# Designing an antibody against an anti-sigma factor antagonist

The target is an anti-sigma factor antagonist from the bacterial family Balneolaceae, or possibly one domain of it. The site covers its N-terminal strand, nearby loops and parts of two helices.

Target sequence: MKYTIKEQFNCVIIKLKGNVMGGPGAEQFREDLHDLIEQDKTNVIVNLGKVKFINSSGLGIIIGALTTMRKAGGNLIICEADKKIENLLMITQLVSVFQHYRTEKEAIEHYQEG

The binder is an antibody Fv, starting from these heavy and light variable domains: VH: QVQLQESGPGLVKPSETLSLTCTVSGGKGKISKEGWGWIRQPPGKGLEWIGSIYYRGRTYYNPSLKSRVTISVDTSKNQFSLKMNSMTAADTAVYYCARVLREGTERGEPDTGATFVYWGQGTLVTVSS VL: QSALTQPPSVSGAPGQRVAISCTGSSANIGAGYDVHWYQQLPRTAPKLLIYGNDNRRSGVPDRFSGSQSGTSASLVITGLQPEDEADYFCQSYDDSLNADVFGTGTKVTVL

Backbone model:
């Protein structure tokens, strides 16, 4: 699992890339979330626009991240999920769990400071 | 809203060390958890990035200045500082402190790139013999 | 040679459109680093206008817009106002210099 982390004014954007499944990349991702919590940066956007493949284990990683950030007083939203990922969310009954935005810009606006 | 104010001497002799402090107010949380930077502007000239400091005290310096520059944070005073050794007339400039947002790369790469989102008003430092 | 080159000046009448180019290279804008834009009014500190290529900072009028293509970026001001007379700087990161770099600056004059 590959990803980048970029700071914004009131949020952090994590852009996932390629295949999102279990394994060693998942552990690094969890560690990075705890580092963000230590920085009081708990408003997270996960951008799925570069994800080629995601399975149920990969969704579990993102659900775990949502739970982690909410426990820290923040939130996690997703953006740019394609139709395949949206269908996976429906099949797994997770469409109501995630706040989803069509574009990264719309997701940023969810957290935007005036 | 975050506010930044530079303080320090306006006049420095050649070969001496410049010491500037930036006082941060109006923000939430500890300043050690945020990114901060220094930028300078010679009179009538463009802007030059000096360096930035991030979470856990990680520092990035302009390689052209790296041997002379130290940036540090004092969380107890809500301040961060710039020290620049061996000042010359070419270092005469307005010095700005700023709050920095980090532009990340893929994990495992250095966190480089910055957005300078809040600026202090600047303080002129003249190096005169 | 500056890593980010801008025209020294541009001018326009009130209500007109001006565009400011920021010419970079494969080591900066072309490597995928974002472009940010700053306005510096006379005798004041720079102020962030546009970040992440095309996002307006809160409180910036919508007559300011940014774009990026290839190794270059552009700031466009439509409906030019007298208060827009200032210096404008682009900024990005450069891999070859291992530094954040600012453009050479553009003075906008309102006629």
């Amino acid at each position: 699992m590959k990803y980048t982390i970029k700071e914004q004014f009131n949020c952090v954007i994590i852009k996932l890339k390629g295949n999102v499944m279990g394994g060693p990349g998942a552990e690094q991702f969890r560690e990075d979330l705890h580092d963000l919590i230590e920085q009081d940066k708990t408003n997270v956007i996960v951008n799925l626009g570069k994800v080629k493949f995601i399975n149920s284990s990969g969704l579990g990683i993102i659900i775990g991240a949502l739970t982690t950030m909410r426990k820290a007083g923040g939130n996690l939203i997703i953006c740019e999920a394609d139709k395949k990922i949206e269908n996976l969310l429906m099949i797994t009954q997770l469409v109501s769990v995630f706040q989803h935005y069509r574009t990264e810009k719309e997701a940023i606006e969810h957290y935007q400071e005036g | 809203q975050v506010q930044l104010q530079e303080s320090g001497p306006g006049l420095v002799k050649p070969s001496e060390t410049l010491s500037l402090t930036c006082t941060v107010s109006g923000g939430k949380g500890k300043i050690s958890k945020e990114g901060w930077g220094w930028i300078r502007q010679p009179p009538g000239k463009g802007l030059e990035w000096i360096g930035s400091i991030y979470y856990r005290g990680r520092t990035y310096y302009n390689p052209s200045l790296k041997s002379r520059v130290t940036i540090s944070v004092d969380t107890s005073k809500n301040q961060f500082s710039l020290k620049m050794n061996s000042m010359t007339a070419a270092d005469t400039a307005v010095y700005y402190c700023a709050r920095v947002l980090r532009e990340g790369t893929e994990r495992g790469e250095p966190d480089t790139g910055a957005t300078f989102v809040y600026w202090g008003q600047g303080t002129l430092v003249t190096v005169s013999s | 040679q500056s890593a980010l080159t801008q025209p020294p000046s541009v001018s326009g009448a009130p209500g007109q459109r001006v565009a400011i180019s920021c010419t970079g290279s494969s080591a900066n804008i072309g490597a995928g680093y974002d472009v940010h834009w700053y306005q510096q009014l006379p005798r004041t500190a720079p102020k962030l206008l546009i970040y992440g290529n095309d996002n307006r900072r809160s409180g910036v009028p919508d007559r300011f817009s940014g774009s990026q293509s290839g190794t270059s970026a552009s700031l466009v001001i439509t409906g030019l106002q007298p208060e827009d007379e200032a210096d404008y700087f682009c900024q990005s990161y450069d891999d070859s210099l291992n530094a954040d770099v600012f453009g050479t600056g553009t003075k906008v004059t309102v006629l």

Binder residues are marked heavy or light, and unmarked residues belong to the target. Numbering runs sequentially along each chain and follows no antibody scheme. All structures and binding outcomes here are computed predictions, not laboratory measurements.

## Trial 1

Heavy R107, in CDR-H3, pairs its backbone with Y3, packs against Y3 and D32, and forms a salt bridge with D32. Is heavy R107→L predicted to weaken binding?

Yes, it is. Leucine only grazes Q28, and heavy R102 stops packing against E7. Losing the charge pair and backbone bond probably loosens this end of the loop, so the starting design stays.

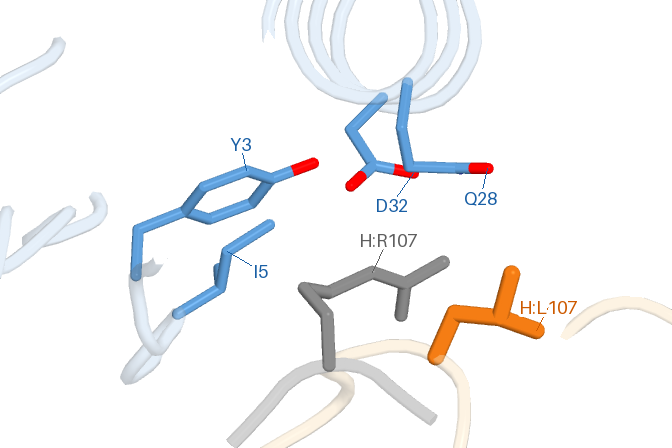
Heavy R107→L near Y3, I5, Q28 and D32, with the old side chain gray, the new one orange and target residues blue. Each close-up shows one of several predicted models, with close polar atoms joined by dashes; the description keeps to bonds found in a majority of the models.

## Trial 2

Light N55, in CDR-L2, just brushes K105. If you tried light N55→D, what outcome would you anticipate?

A decline in predicted binding, so the substitution is dropped. Aspartate might seem a natural partner for lysine, but the variant cannot be placed on the target with confidence, leaving no contacts to explain the result.

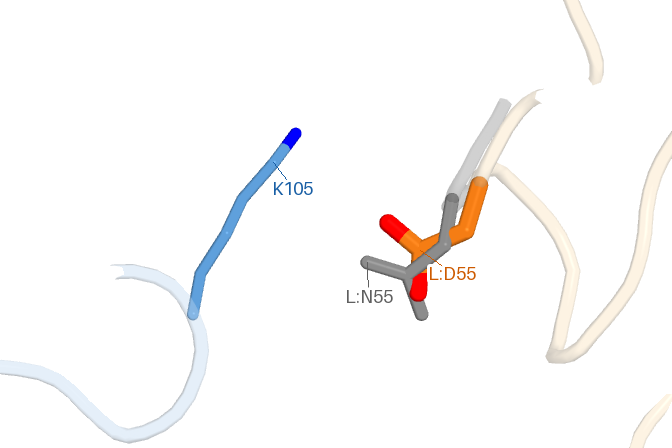
Light N55→D beside K105.

## Trial 3

Heavy R107 holds Y3 and D32, while light Y51, in the framework, rests against F9. Would heavy R107→G together with light Y51→I strengthen the modelled grip?

No, it weakens the modelled grip greatly, and no reliable pose emerges. The pair removes both a positive charge near D32 and an aromatic partner for F9, and either loss could be responsible. The starting design remains the best design so far.

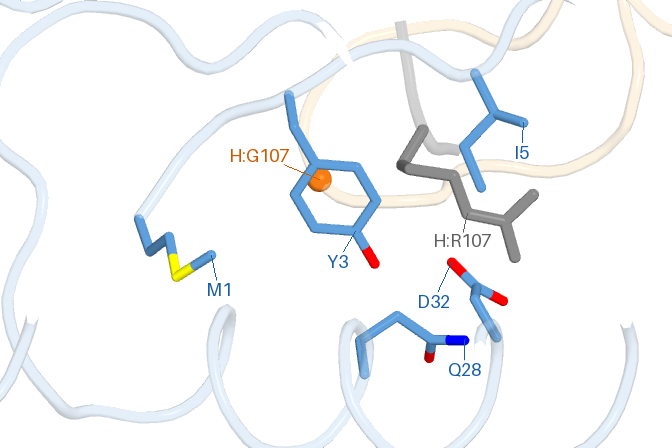
Heavy R107→G near M1, Y3, I5, Q28 and D32.

## Trial 4

Heavy E106, in CDR-H3, packs against T4 and forms a salt bridge with K17. How would you characterise the outcome of heavy E106→G?

Improved predicted binding, and the substitution is carried forward. Glycine sits in light contact with Y3, I5 and D32. Heavy R107 gains a backbone hydrogen bond to D32, while heavy K33 stops packing against E38. Removing a negative charge may let the loop settle nearer the acidic helix, outweighing the lost salt bridge.

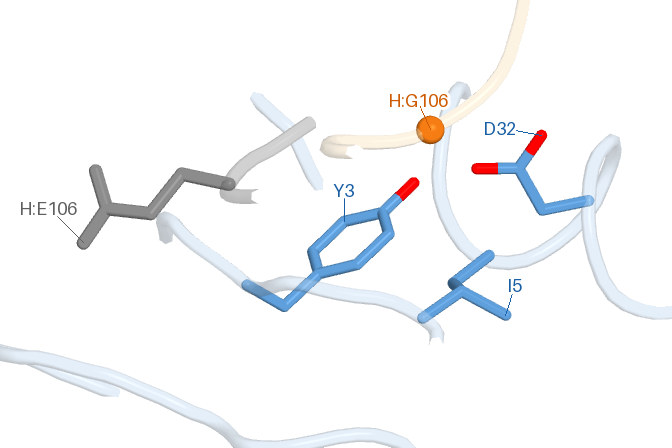
Heavy E106→G near Y3, I5 and D32, with the old binder laid onto the new pose.

## Trial 5

Heavy K33, in CDR-H1, packs against Q39, forms a salt bridge with D40 and hydrogen-bonds through its backbone to K41. Heavy L101, in CDR-H3, lies against E7, Q8 and F9. Does heavy K33→R with heavy L101→F make a better, worse or equivalent binder?

An equivalent one, by prediction, and neither substitution is kept. Arginine retains the Q39 and D40 contacts and bonds to the backbone of E38, while phenylalanine covers the same residues as leucine. Heavy R99 gains a salt bridge with E7, but heavy E34 loses its bridge to K41 and heavy R102 loses some hold on E7. Gains and losses may cancel.

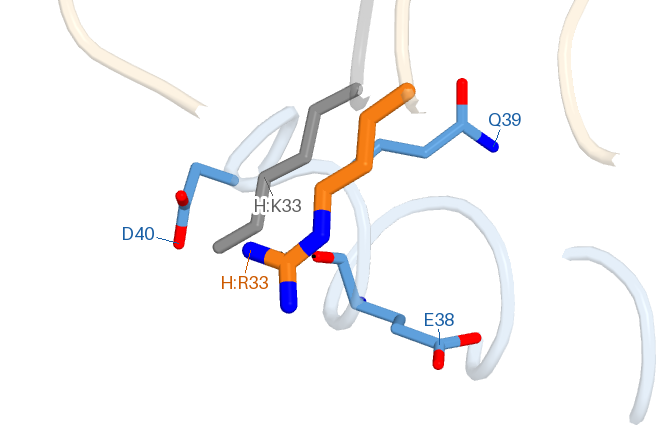
Heavy K33→R near E38, Q39 and D40.

## Trial 6

Heavy R102, in CDR-H3, packs against E7 and bonds to it through the backbone. What is the verdict on heavy R102→W?

Favorable: predicted binding is stronger, and this becomes the best design so far. Tryptophan keeps the backbone pairing, adds a hydrogen bond to E7 and packs against I5 as well. Heavy R99 forms a salt bridge with E7, and heavy K33 packs against D40. The broad indole ring probably covers the nonpolar surface between strand and helix better than arginine does.

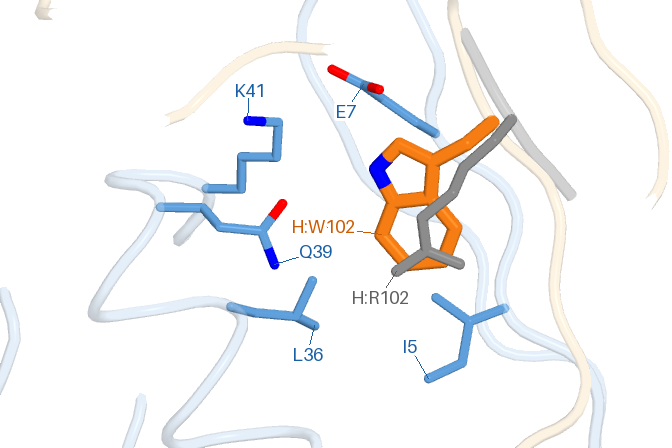
Heavy R102→W among I5, E7, L36, Q39 and K41.

## Trial 7

Heavy K33 contacts the stretch from E38 to K41, including a salt bridge with D40. Heavy E34 pairs with K41 but lies near the like-charged E7. Heavy E103 packs against K6, and light D54 skims K105. Do heavy K33→Y, heavy E34→D, heavy E103→W and light D54→Y together weaken predicted binding?

Yes, by a large margin, and all are discarded. Heavy Y33 keeps the Q39 and K41 contacts but loses E38 and D40. Heavy D34 behaves like the glutamate, heavy W103 still packs against K6, and light Y54 packs against K105. The missing D40 bridge and the removal of acids near target lysines are plausible causes, but no single substitution can be blamed.

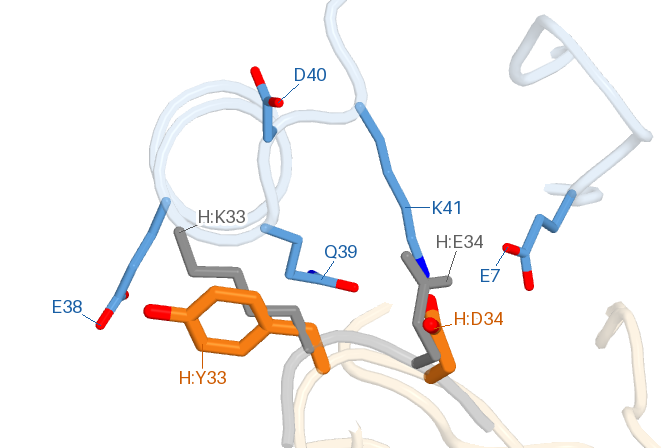
Heavy K33→Y and heavy E34→D near E7, E38, Q39, D40 and K41.

## Trial 8

Heavy Y55, in CDR-H2, packs against Q39. What would you anticipate from heavy Y55→H?

Essentially no change in predicted binding, so tyrosine stays. Histidine keeps the packing and hydrogen-bonds to D35 and Q39, while heavy G108 gains a backbone bond to D32. Such polar bonds may do little more than replace bonds to water.

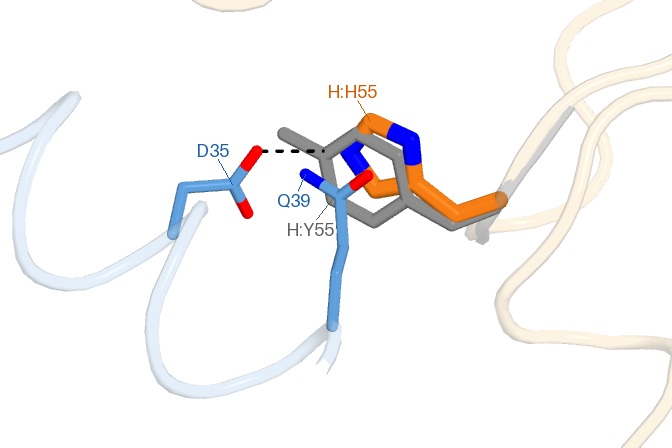
Heavy Y55→H beside D35 and Q39.

## Trial 9

Light D34, in CDR-L1, forms a salt bridge with K6. Would light D34→E tighten the predicted grip?

No, predicted binding stays roughly where it was, and the substitution is not adopted. Glutamate makes the same bridge, presumably because the flexible lysine can meet an acid of either length.

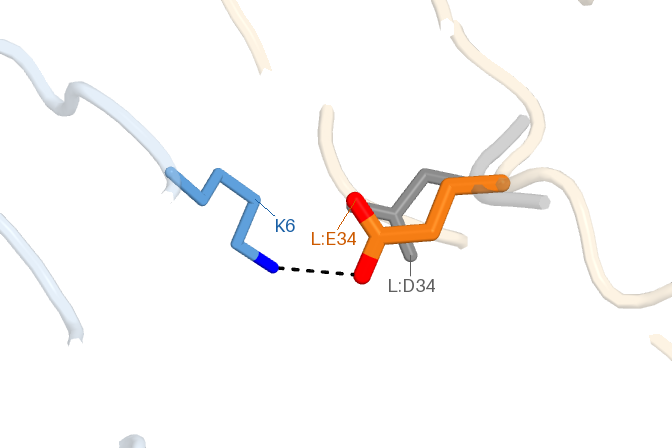
Light D34→E beside K6.

## Trial 10

Heavy G104, in CDR-H3, pairs its backbone with I5. Heavy R107 now makes only a glancing contact with Q28. How would you characterise heavy G104→R combined with heavy R107→G?

Improved binding in the model, and both are carried forward. Heavy R104 keeps the backbone pairing, packs against I5 and forms salt bridges with D32 and D35. Heavy G107 bonds to D32 through its backbone, and heavy W102 reaches K41, although heavy K33 loses its D40 and K41 contacts.

The pair seems to move a positive charge to a better spot facing the acidic helix, though neither substitution is tested alone. Unlike in trial 3, the arginine removed has little contact left to lose, and light Y51 is intact.

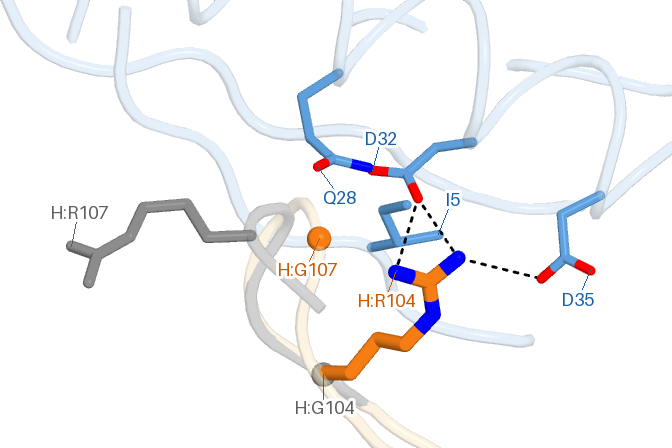
Heavy G104→R and heavy R107→G near I5, Q28, D32 and D35.

## Trial 11

Heavy K30, in CDR-H1, has no lasting contact with the target. Is the binder with heavy K30→S better, worse or equivalent?

Equivalent, according to the prediction. Serine makes no lasting contact either, which probably explains the result, and lysine stays.

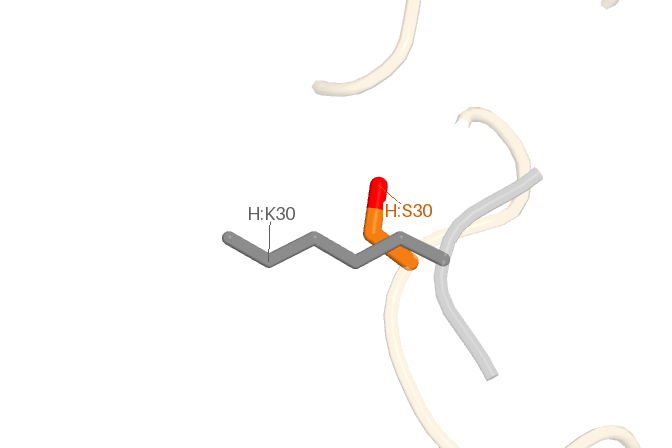
Heavy K30→S, with no target residue close enough to be drawn.

## Trial 12

Light D34 still pairs with K6 in the best design so far. What is the verdict on light D34→E now that CDR-H3 has changed?

Indifferent: there is no real change in predicted binding, and aspartate stays. The salt bridge again survives, suggesting that the acid's length matters little.

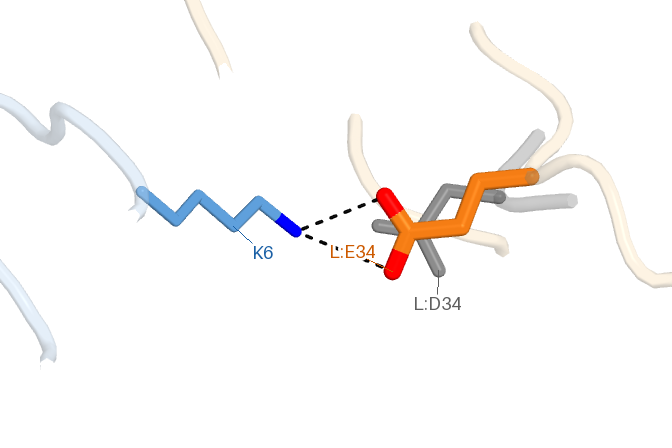
Light D34→E next to K6.

## Trial 13

Heavy Y55 still rests against Q39. Is heavy Y55→T expected to weaken binding?

Yes, it is, and the substitution is dropped. Threonine scarcely reaches Q39. Since histidine is tolerated here, the position seems to need a side chain large enough to lie against the glutamine, as either ring can.

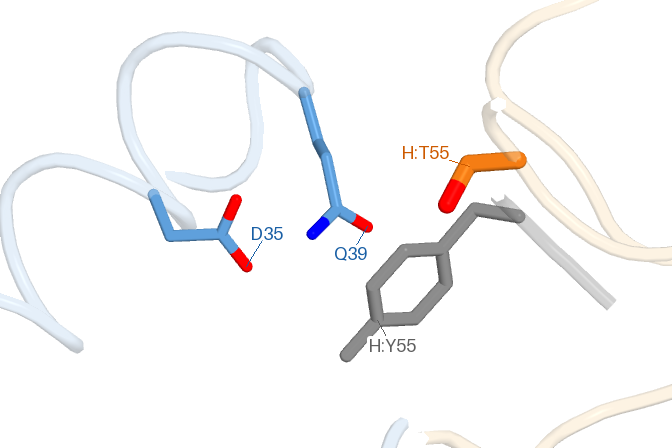
Heavy Y55→T near D35 and Q39.

## Trial 14

Heavy G106 now pairs its backbone with Y3. If you tried heavy G106→M, what would you anticipate?

Essentially no change in modelled binding, so glycine stays. Methionine keeps the backbone bond and packs against K2, Y3 and Q28, while heavy K33 regains its bridge to D40. A long neutral side chain evidently fits, so the gain in trial 4 may owe more to shedding the acid than to glycine's small size.

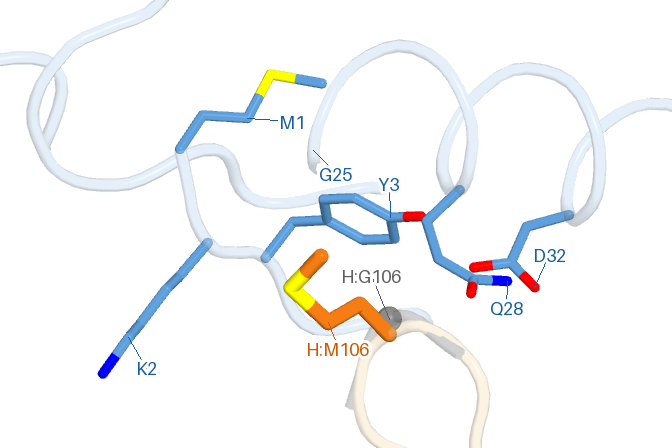
Heavy G106→M near M1, K2, Y3, G25, Q28 and D32.

## Trial 15

Heavy Y55 packs against Q39, and light D34 pairs with K6. Heavy G57, in CDR-H2, and heavy T112, in CDR-H3, make no lasting target contact. Would heavy Y55→H, heavy G57→E, heavy T112→I and light D34→E together strengthen the predicted grip?

Yes, predicted binding strengthens, and all are kept. Heavy H55 and light E34 preserve the old contacts, while heavy E57 and heavy I112 stay clear of the target. Heavy K33 regains its packing and salt bridge with D40, and heavy R56 gains a bridge to E38, though heavy W102 loses a backbone bond to E7.

The substitutions at heavy 55 and light 34 make little difference when tried alone in earlier designs. The gain may therefore be indirect, perhaps through loop shape, and cannot be assigned to any one substitution.

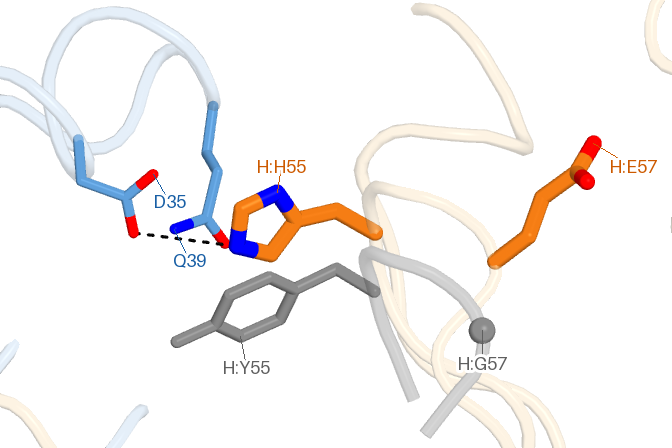
Heavy Y55→H and heavy G57→E, shown with D35 and Q39.

## The final design

The best design overall comes from trial 15. It is predicted to bind far better than the starting design, with a confidently modelled interface. It carries heavy Y55→H, G57→E, R102→W, G104→R, E106→G, R107→G and T112→I, plus light D34→E.

Final sequences: VH: QVQLQESGPGLVKPSETLSLTCTVSGGKGKISKEGWGWIRQPPGKGLEWIGSIYHRERTYYNPSLKSRVTISVDTSKNQFSLKMNSMTAADTAVYYCARVLWERTGGGEPDIGATFVYWGQGTLVTVSS VL: QSALTQPPSVSGAPGQRVAISCTGSSANIGAGYEVHWYQQLPRTAPKLLIYGNDNRRSGVPDRFSGSQSGTSASLVITGLQPEDEADYFCQSYDDSLNADVFGTGTKVTVL

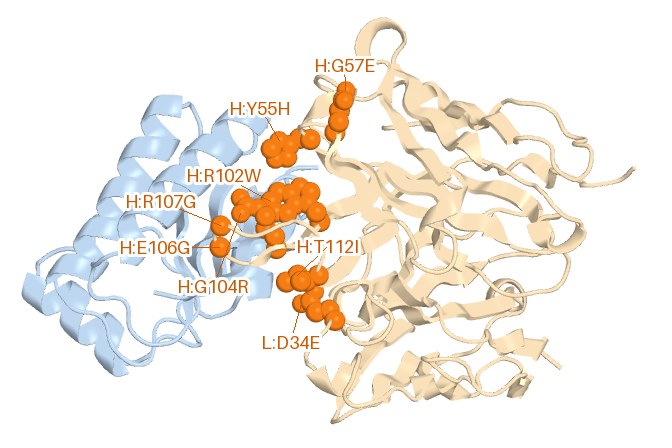
The whole final complex, with the target pale blue, the binder pale orange and the side chains that differ from the start as orange spheres.

## What this target wants from a binder

The predictions favor a CDR-H3 that runs along the target's N-terminal strand, with heavy 102, 104 and 106 pairing their backbones with E7, I5 and Y3. They favor tryptophan at heavy 102, covering I5, L36 and K41, and a neutral residue at heavy 106. Heavy L101 and V117, with light L48, Y51 and R57, pack around F9.

The favored design also complements the target's charges. Heavy R104, R56 and K33 meet the acidic run of D32, D35, E38 and D40, and heavy R99 meets E7. Acids at heavy 34, light 34 and light 54 meet K41, K6 and K105, with either acid serving at light 34. Heavy 55 does best with a ring against Q39.

The predictions argue against threonine at heavy 55, aspartate at light 55, and removing the arginine near D32 without supplying another. Replacing light Y51 or stripping several charges from the rim also looks risky, though that evidence comes only from combined substitutions.